The starting design was an 83-residue minibinder against a bacterial 3-oxoacyl-ACP reductase. It sat with its first strand paired to a target strand and its first helix lying across a largely hydrophobic surface nearby. All structures and binding effects described here were computed, not measured.

Target sequence: MIERRYGKIINISSQAGRYASELAGPYYAAAKAGQLGFTRQLALKLGPYGIYVNAITPGVIISGPRVEKMWLTSTEKDRQEMVSKIPLRRLGMAEEIANVVVFLASDESSYITGVTIDVNGGRFMS

Starting design: MFINIILKDVLDRELVSRVVSELMEIREEHDNVEKVEVFIELGEDGEIRYSALVKERETGEVKPVEVVGSISEFISRIEEAAS

A model of the two together, with the target as the first chain:
């Protein structure tokens, strides 16, 4: 497995918004902590080989047409309840996650490895 | 479902954006999948090579996918493996 991996490793974790309602509390905290530890350890081991290891934790994202349809058919009350918890007052788009993936895959991030980036409109701040 | 993306020599923004979008939608549709690990590389011949490992949550079964040159076929094959 490691012998096949070369260059850029980017992990996309669970969507915090969705899993938070089903996996709140200790499970969410443990999953986040595990992601941090895993990313850091791989970055430490693989850095000498020029392999970068980073992670992204998306917030609530309109990931495609199906999720968009679900969002648009929700009541105004449900939509407001969701976005009220997000500082940017909107859901993210899949393109906004992809932009971060591309950045982490590019030469513009050449001194970044071992980090986890929350891309969530400010919904969770550590 | 966890998504792990490994890129080698692939900087095509549109390709990466489409892969991320499609994988995130698959993640919403397939509760039975524990992890999708995706490998994308630009071969020396100029072809984009796609591979994935799709791990089923309950059984632990891992289904491999390998496709050359076609992102649409790659996504379709991942959806089949996730079914």
């Amino acid at each position: 497995m490691i012998e096949r991996r070369y260059g850029k490793i980017i992990n996309i974790s669970s969507q915090a918004g969705r899993y938070a309602s089903e996996l709140a509390g200790p499970y969410y905290a443990a999953a986040k902590a595990g992601q941090l530890g895993f990313t850091r350890q791989l970055a430490l081991k693989l850095g000498p080989y020029g392999i970068y290891v980073n992670a992204i934790t998306p917030g609530v994202i309109i990931s495609g047409p199906r999720v968009e349809k679900m969002w648009l058919t929700s009541t105004e009350k449900d939509r407001q309840e969701m976005v009220s918890k997000i500082p940017l007052r909107r859901l993210g788009m899949a393109e906004e996650i992809a932009n971060v993936v591309v950045f982490l895959a590019s030469d513009e991030s050449s001194y970044i490895t071992g980090v986890t980036i929350d891309v969530n409109g400010g919904r969770f701040m550590s | 479902m966890f998504i792990n993306i490994i890129l080698k020599d692939v900087l095509d923004r549109e390709l990466v954006s489409r892969v991320v979008s499609e994988l995130m939608e698959i993640r919403e549709e397939h509760d039975n999948v524990e992890k999708v690990e995706v490998f994308i590389e630009l071969g020396e011949d100029g072809e984009i090579r796609y591979s994935a490992l799709v791990k089923e949550r309950e059984t632990g079964e891992v289904k491999p996918v390998e496709v050359v040159g076609s992102i649409s076929e790659f996504i379709s094959r991942i959806e089949e493996a996730a079914s």

Along the strand, binder Ile3, Ile5 and Leu7 formed backbone hydrogen bonds with target Ile12, Ile10 and Lys8, respectively. On the helix, binder Val16, Val20 and Met24 covered a patch that included target Ile61, Ile97, Val101 and Val102, while binder Glu29 formed a salt bridge with target Arg66. Each trial changed the working design, meaning the best one so far.

## Trial 1: Lys8Asn/Leu11Phe

In the Lys8Asn/Leu11Phe variant, the binder's predicted hold on the target was essentially unchanged. On the binder's first strand, Lys8 had rested against target Tyr6, which the shorter asparagine only grazed. In the following loop, leucine and phenylalanine both just brushed target Ala105, so the ring found little to cover. Neither change was kept.

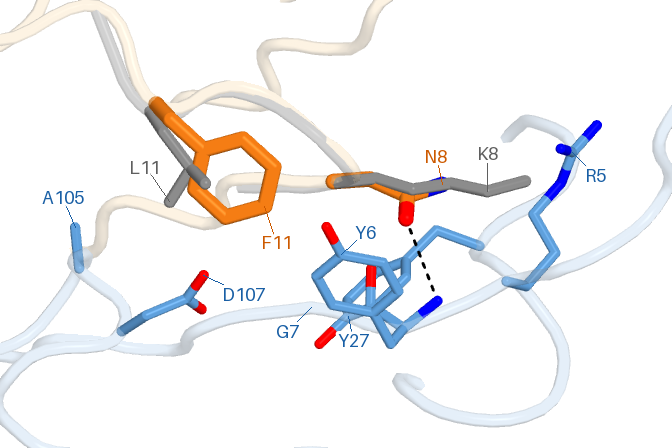
Lys8Asn/Leu11Phe near target Tyr6, Ala105 and Asp107, with the old binder laid onto the new pose, old side chains in gray, new ones in orange and target residues in blue. Dashes in these pictures mark polar contacts in a single prediction; the text follows the consensus of the predictions, so the two can differ.

## Trial 2: Lys8His

Following Lys8His, the binder was predicted to bind about as strongly as before. Histidine traded the lysine's packing against target Tyr6 for a hydrogen bond to that residue's backbone. With asparagine also tolerated, this position seemed undemanding, and Lys8 stayed.

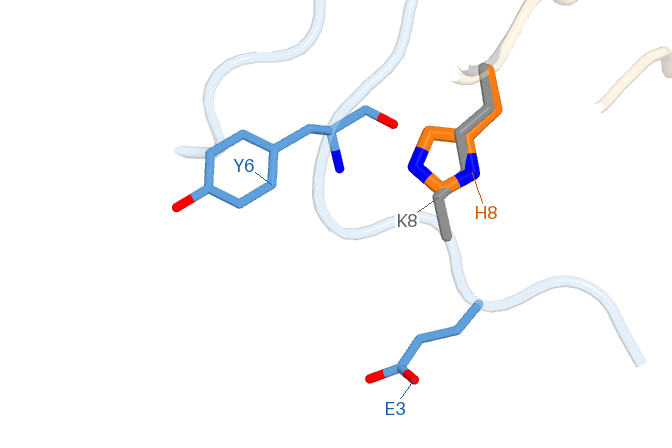
Lys8His beside target Glu3 and Tyr6.

## Trial 3: Arg13Glu

The Arg13Glu variant was compared with the working design, and its predicted binding was judged worse. On the binder's first helix, Arg13 had hydrogen-bonded to target Asn99 and lain against Val102. The binder now adopted a different pose, with the glutamate against target Phe38 and Leu42. A shorter, oppositely charged side chain apparently could not support the original arrangement, and it was dropped.

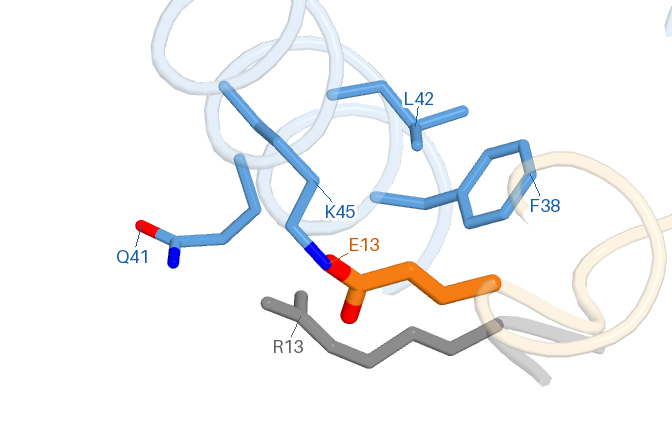
Arg13Glu among target Phe38, Leu42 and Lys45, with the old binder laid onto the new pose.

## Trial 4: Arg13Ile

Judged against the working design, the Arg13Ile variant's computed hold was far looser. No reliable pose emerged, so its contacts could not be read. Arginine offers a long, flexible stem and a positive tip, and both replacements suggested that this combination suited the surface around target Val102. Arg13 was retained.

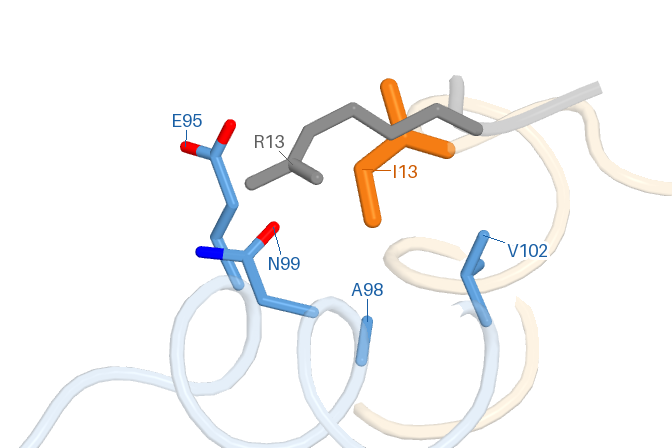
Arg13Ile with target Glu95, Ala98, Asn99 and Val102.

## Trial 5: Asn4Gln/Asp9Asn

From the modelling, Asn4Gln/Asp9Asn likely enhanced binding. On the binder's first strand, Asn4 had only skimmed the target, whereas the longer glutamine lay against target Ile9 and hydrogen-bonded to Asn11. Binder loop position 9 made no lasting contact with either side chain.

Elsewhere, binder Phe2 reached target Gln35 and binder Met24 reached target Ile12. Binder Arg13 lost its hydrogen bond to target Asn99, so that bond alone was unlikely to explain the arginine's value. This trial could not separate the two changes, and both entered the working design.

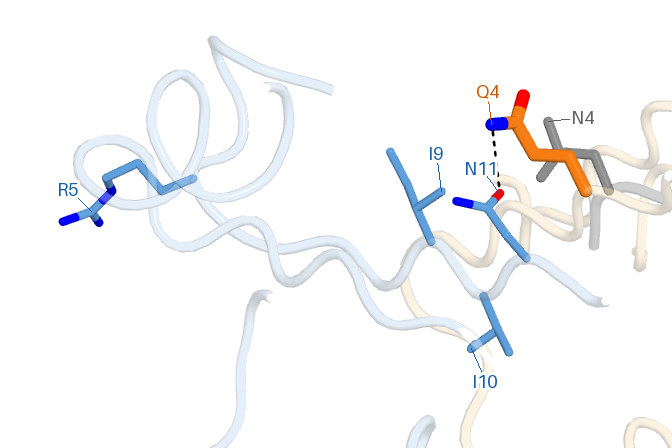
Asn4Gln beside target Ile9, Ile10 and Asn11.

## Trial 6: Ser21Gly

The Ser21Gly variant was predicted to bind about as well as the working design. On the binder's first helix, Ser21 had made only glancing contact with target Ala94, Glu95 and Ala98, and glycine was similarly aloof. Binder Val20 and Met24 lost some packing while Leu7 and Leu11 gained some. The serine evidently contributed little, but it stayed.

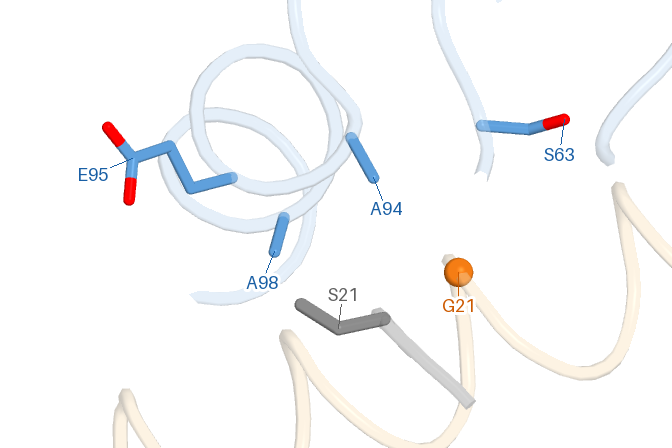
Ser21Gly facing target Ser63, Ala94, Glu95 and Ala98.

## Trial 7: Ile3Leu

In the Ile3Leu variant, the modelled hold on the target was about the same. Leucine preserved both the backbone hydrogen bond and the side-chain packing with target Ile12. Either hydrophobic isomer seemed to fit this strand position, and the change was not adopted.

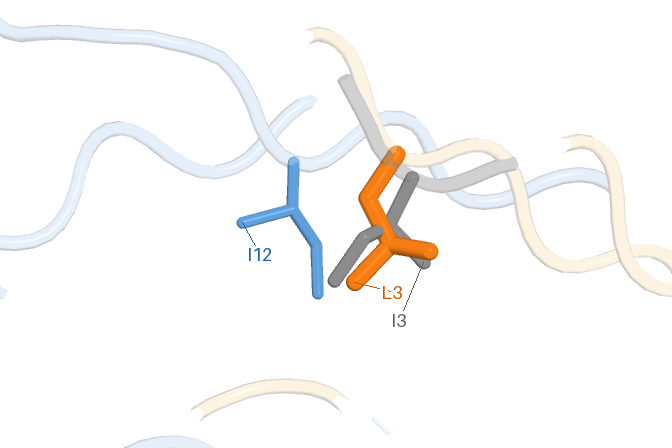
Ile3Leu against target Ile12.

## Trial 8: Ser21Asp

Following Ser21Asp, the binder was expected to bind about as strongly as before. Like serine, aspartate hardly reached target Ser63, Ala94 and Glu95. Its negative charge brought no evident penalty near Glu95, perhaps because the contact was so slight. The working design was left alone.

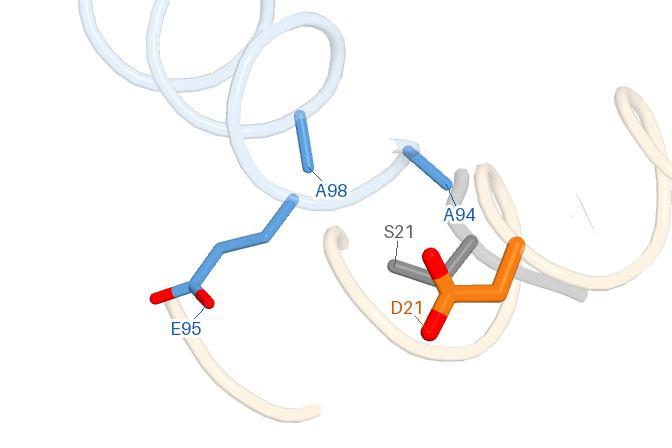
Ser21Asp near target Ala94, Glu95 and Ala98.

## Trial 9: Ile6Trp

Set against the working design, the Ile6Trp variant was predicted to bind worse. On the binder's first strand, Ile6 had touched target Met1 and Ile9, and tryptophan kept only Ile9. Binder Phe2 also lost target Gln35, and binder Met24 lost target Ile12. The bulky ring may have disturbed how the binder seated, and it was discarded.

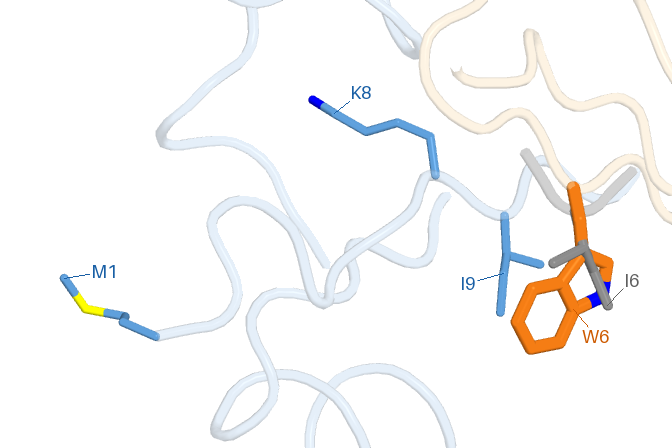
Ile6Trp beside target Met1, Lys8 and Ile9.

## Trial 10: Glu25Lys

Compared with the working design, the Glu25Lys variant's predicted hold was firmer. On the binder's first helix, Glu25 had lain against Gly64 in a target loop, and lysine extended that contact to Pro65. No salt bridge appeared, so its longer hydrocarbon stem may have helped, although this modest extra contact was an incomplete explanation. Lys25 was carried forward.

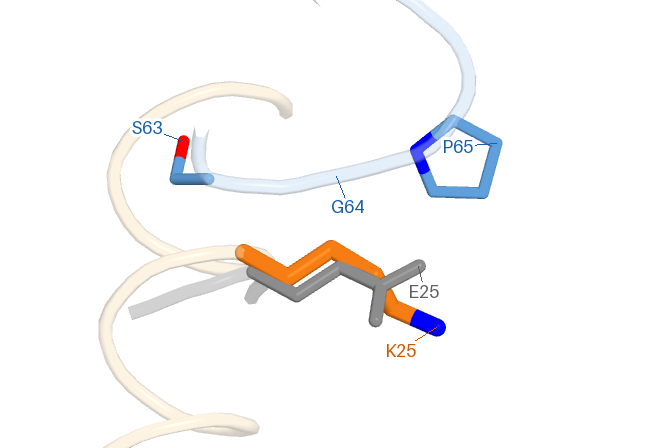
Glu25Lys alongside target Ser63, Gly64 and Pro65.

## Trial 11: Ser21Ile

According to the model, Ser21Ile likely strengthened binding. Where serine had only brushed the target helix, isoleucine settled against Ala94, Glu95 and Ala98. The small alanines plausibly left room for a branched hydrophobic group, which glycine and aspartate could not supply.

Farther along, binder Glu28 gained contact with target Gly64 and a hydrogen bond to the Arg66 backbone, and binder Asp31 formed a salt bridge with target Arg66. Ile21 joined the working design.

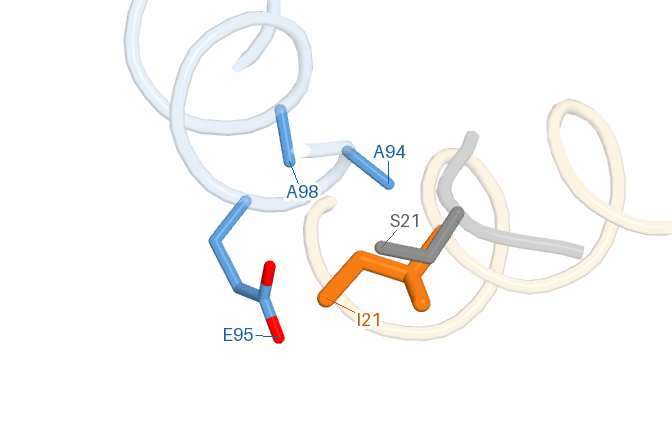
Ser21Ile against target Ala94, Glu95 and Ala98.

## Trial 12: Ile21Val

The Ile21Val variant was computed to bind about as well as the working design. Valine, one carbon smaller, held on to target Ala94 and Glu95 but gave up Ala98. A branched hydrophobic side chain seemed to matter more than its full reach. Ile21 remained.

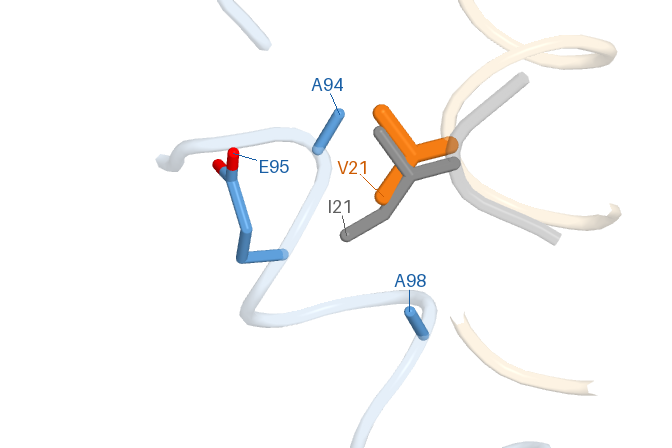
Ile21Val facing target Ala94, Glu95 and Ala98.

## Trial 13: Arg27Ala

In the Arg27Ala variant, the expected hold on the target was little changed. Late in the binder's first helix, Arg27 had touched target Ser14 and hydrogen-bonded to its backbone, while alanine made no persistent contact. Binder Glu28 also lost hydrogen bonds to target Ser63 and Gly64, though binder Met24 gained contact with Ser63. These polar contacts appeared dispensable, perhaps because water could replace them. The change was not kept.

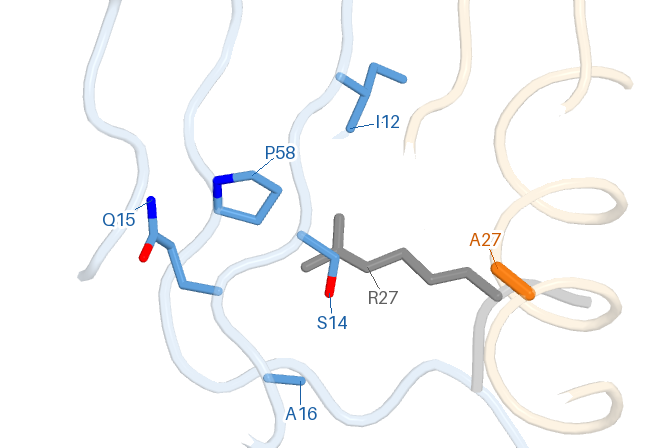
Arg27Ala near target Ser14, Gln15 and Ala16.

## Trial 14: Ile6Glu

Following Ile6Glu, predicted binding was about as strong as before. Glutamate still lay against target Ile9, presumably through its hydrocarbon stem, although binder Gln4 lost its hydrogen bond to target Asn11. This strand position could therefore accept a charge, but the working design kept isoleucine.

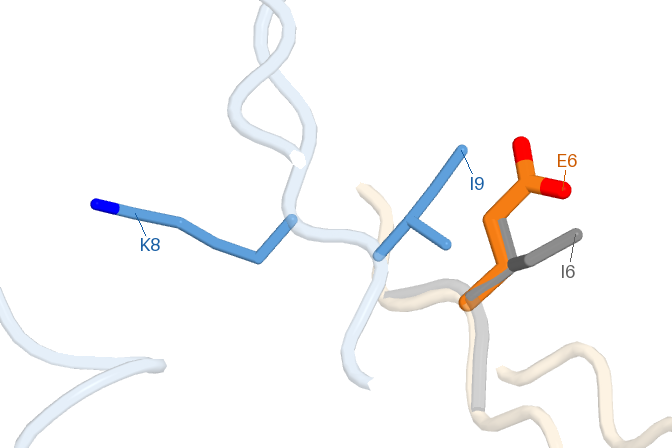
Ile6Glu beside target Lys8 and Ile9.

## Trial 15: Ile6Val

Weighed against the working design, the Ile6Val variant's modelled binding was judged equivalent. Valine, which like isoleucine suits a strand, maintained contact with target Ile9 and also met Met1. With valine and glutamate tolerated and tryptophan disfavored, size looked more important here than polarity. Ile6 stayed.

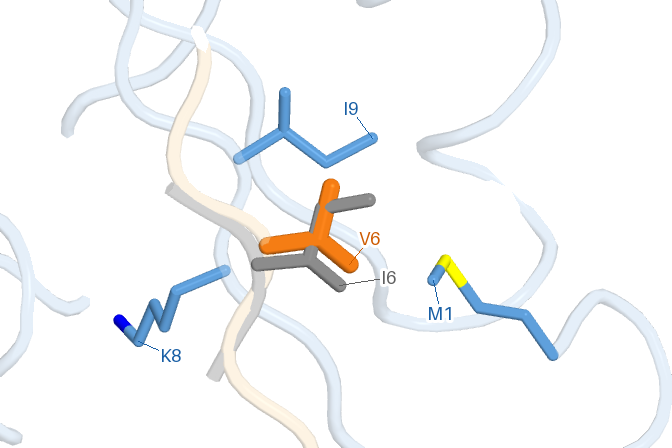
Ile6Val with target Met1, Lys8 and Ile9.

## Trial 16: Asn9Asp

Relative to the working design, the Asn9Asp variant's computed hold was neither firmer nor looser. In the binder loop, asparagine had grazed target Arg5 and Tyr6, and aspartate hydrogen-bonded to the Arg5 backbone. Because this reversed half of trial 5 without evident cost, Asn4Gln was the likelier source of that gain. Asn9 was retained.

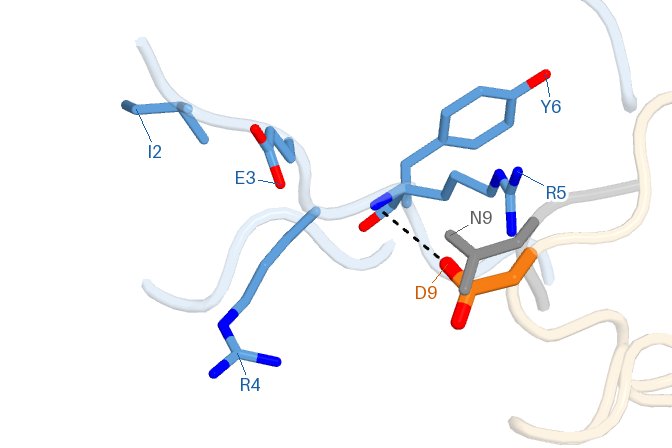
Asn9Asp near target Arg4, Arg5 and Tyr6.

## Trial 17: Ile5Glu/Val16Ile

From the modelling, Ile5Glu/Val16Ile likely diminished binding by a large margin. Binder Ile5 had formed a backbone hydrogen bond with target Ile10, but glutamate made no stable contact and the pose shifted. On the helix, Ile16 touched target Val102 just as valine had. Binder Ile6, Val20 and Arg27 lost their packing against target Ile9, Ile97 and Ser14, respectively.

A charge in the middle of the paired strand was the more plausible cause, though neither change was tested alone. Both were dropped.

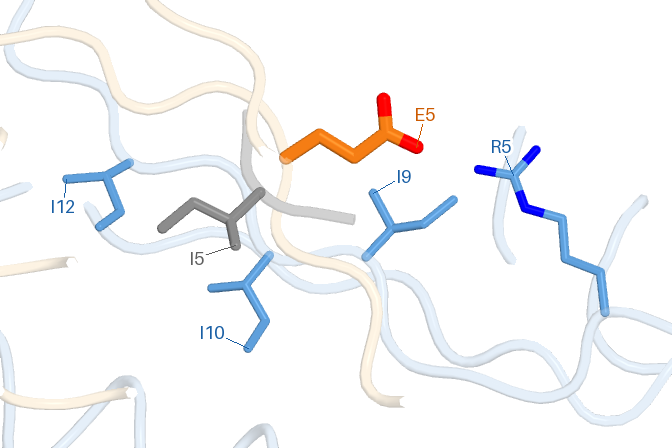
Ile5Glu near target Arg5, Ile9, Ile10 and Ile12.

## Trial 18: Asp31Tyr

The Asp31Tyr variant was predicted to bind about as well as the working design. In the loop after the binder's first helix, Asp31 had formed a salt bridge with target Arg66, which tyrosine scarcely reached. Binder Glu28 also lost a backbone hydrogen bond to Arg66. The charge pair apparently added little, and the change was not adopted.

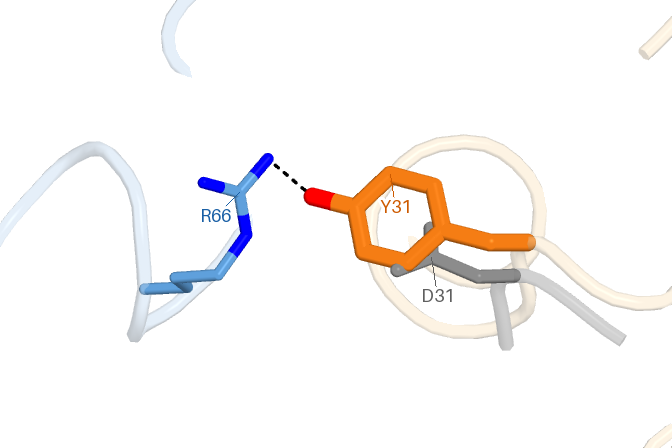
Asp31Tyr beside target Arg66.

## Trial 19: Asp31Glu

In the Asp31Glu variant, the predicted hold on the target was effectively unchanged. The longer acid preserved the salt bridge with target Arg66, while binder Glu28 lost its packing against that residue. Keeping or removing the charge had now made little difference, and Asp31 stayed.

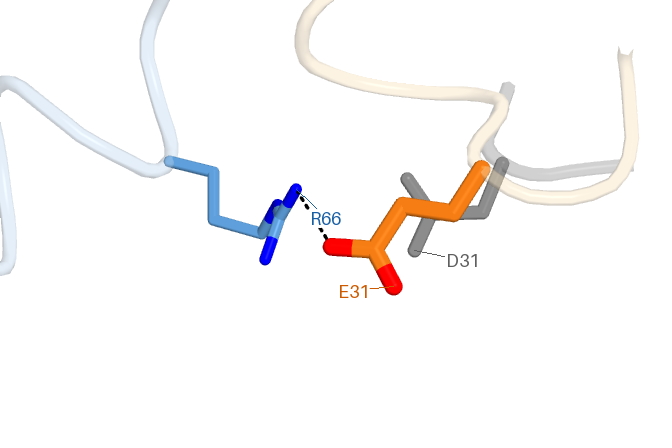
Asp31Glu beside target Arg66.

## The final design

The best design overall carried Asn4Gln/Asp9Asn/Ser21Ile/Glu25Lys. It was predicted to bind far better than the start, with a confidently modelled interface.

Final design: MFIQIILKNVLDRELVSRVVIELMKIREEHDNVEKVEVFIELGEDGEIRYSALVKERETGEVKPVEVVGSISEFISRIEEAAS

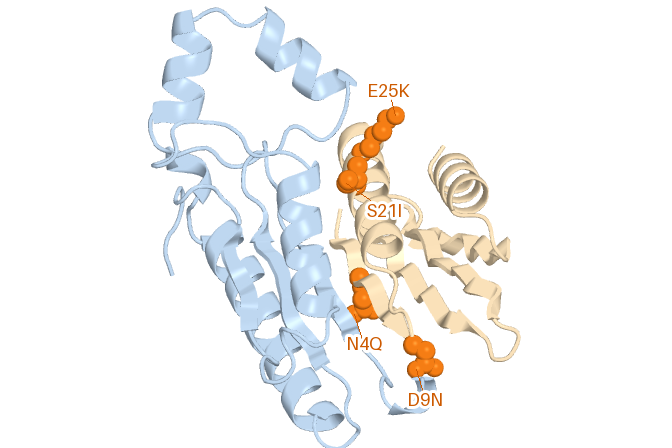
The whole final complex, with the target in pale blue, the binder in pale orange and side chains that differ from the start as orange spheres.

## What the target wanted from a binder

The predictions favored an intact strand pairing, with binder positions 3, 5 and 7 bonded to the backbone of target Ile12, Ile10 and Lys8. Isoleucine or leucine served at position 3, glutamine appeared to suit position 4, and position 6 accepted side chains of moderate size.

On the helix, they favored arginine at binder position 13, isoleucine or valine at 21 against target Ala94 and Glu95, and lysine over glutamate at 25. Binder Val16, Val20 and Met24 covered the hydrophobic patch, and Glu28 bonded to the target backbone around Ser63 to Val67, though none of these was changed on its own. Binder positions 8, 9, 11, 27 and 31 tolerated the replacements tried, and new hydrogen bonds at 8 and 9 brought no predicted gain.

The predictions argued against glutamate or isoleucine at binder position 13, tryptophan at 6, and the Ile5Glu/Val16Ile pair, most likely because of its charge within the strand pairing.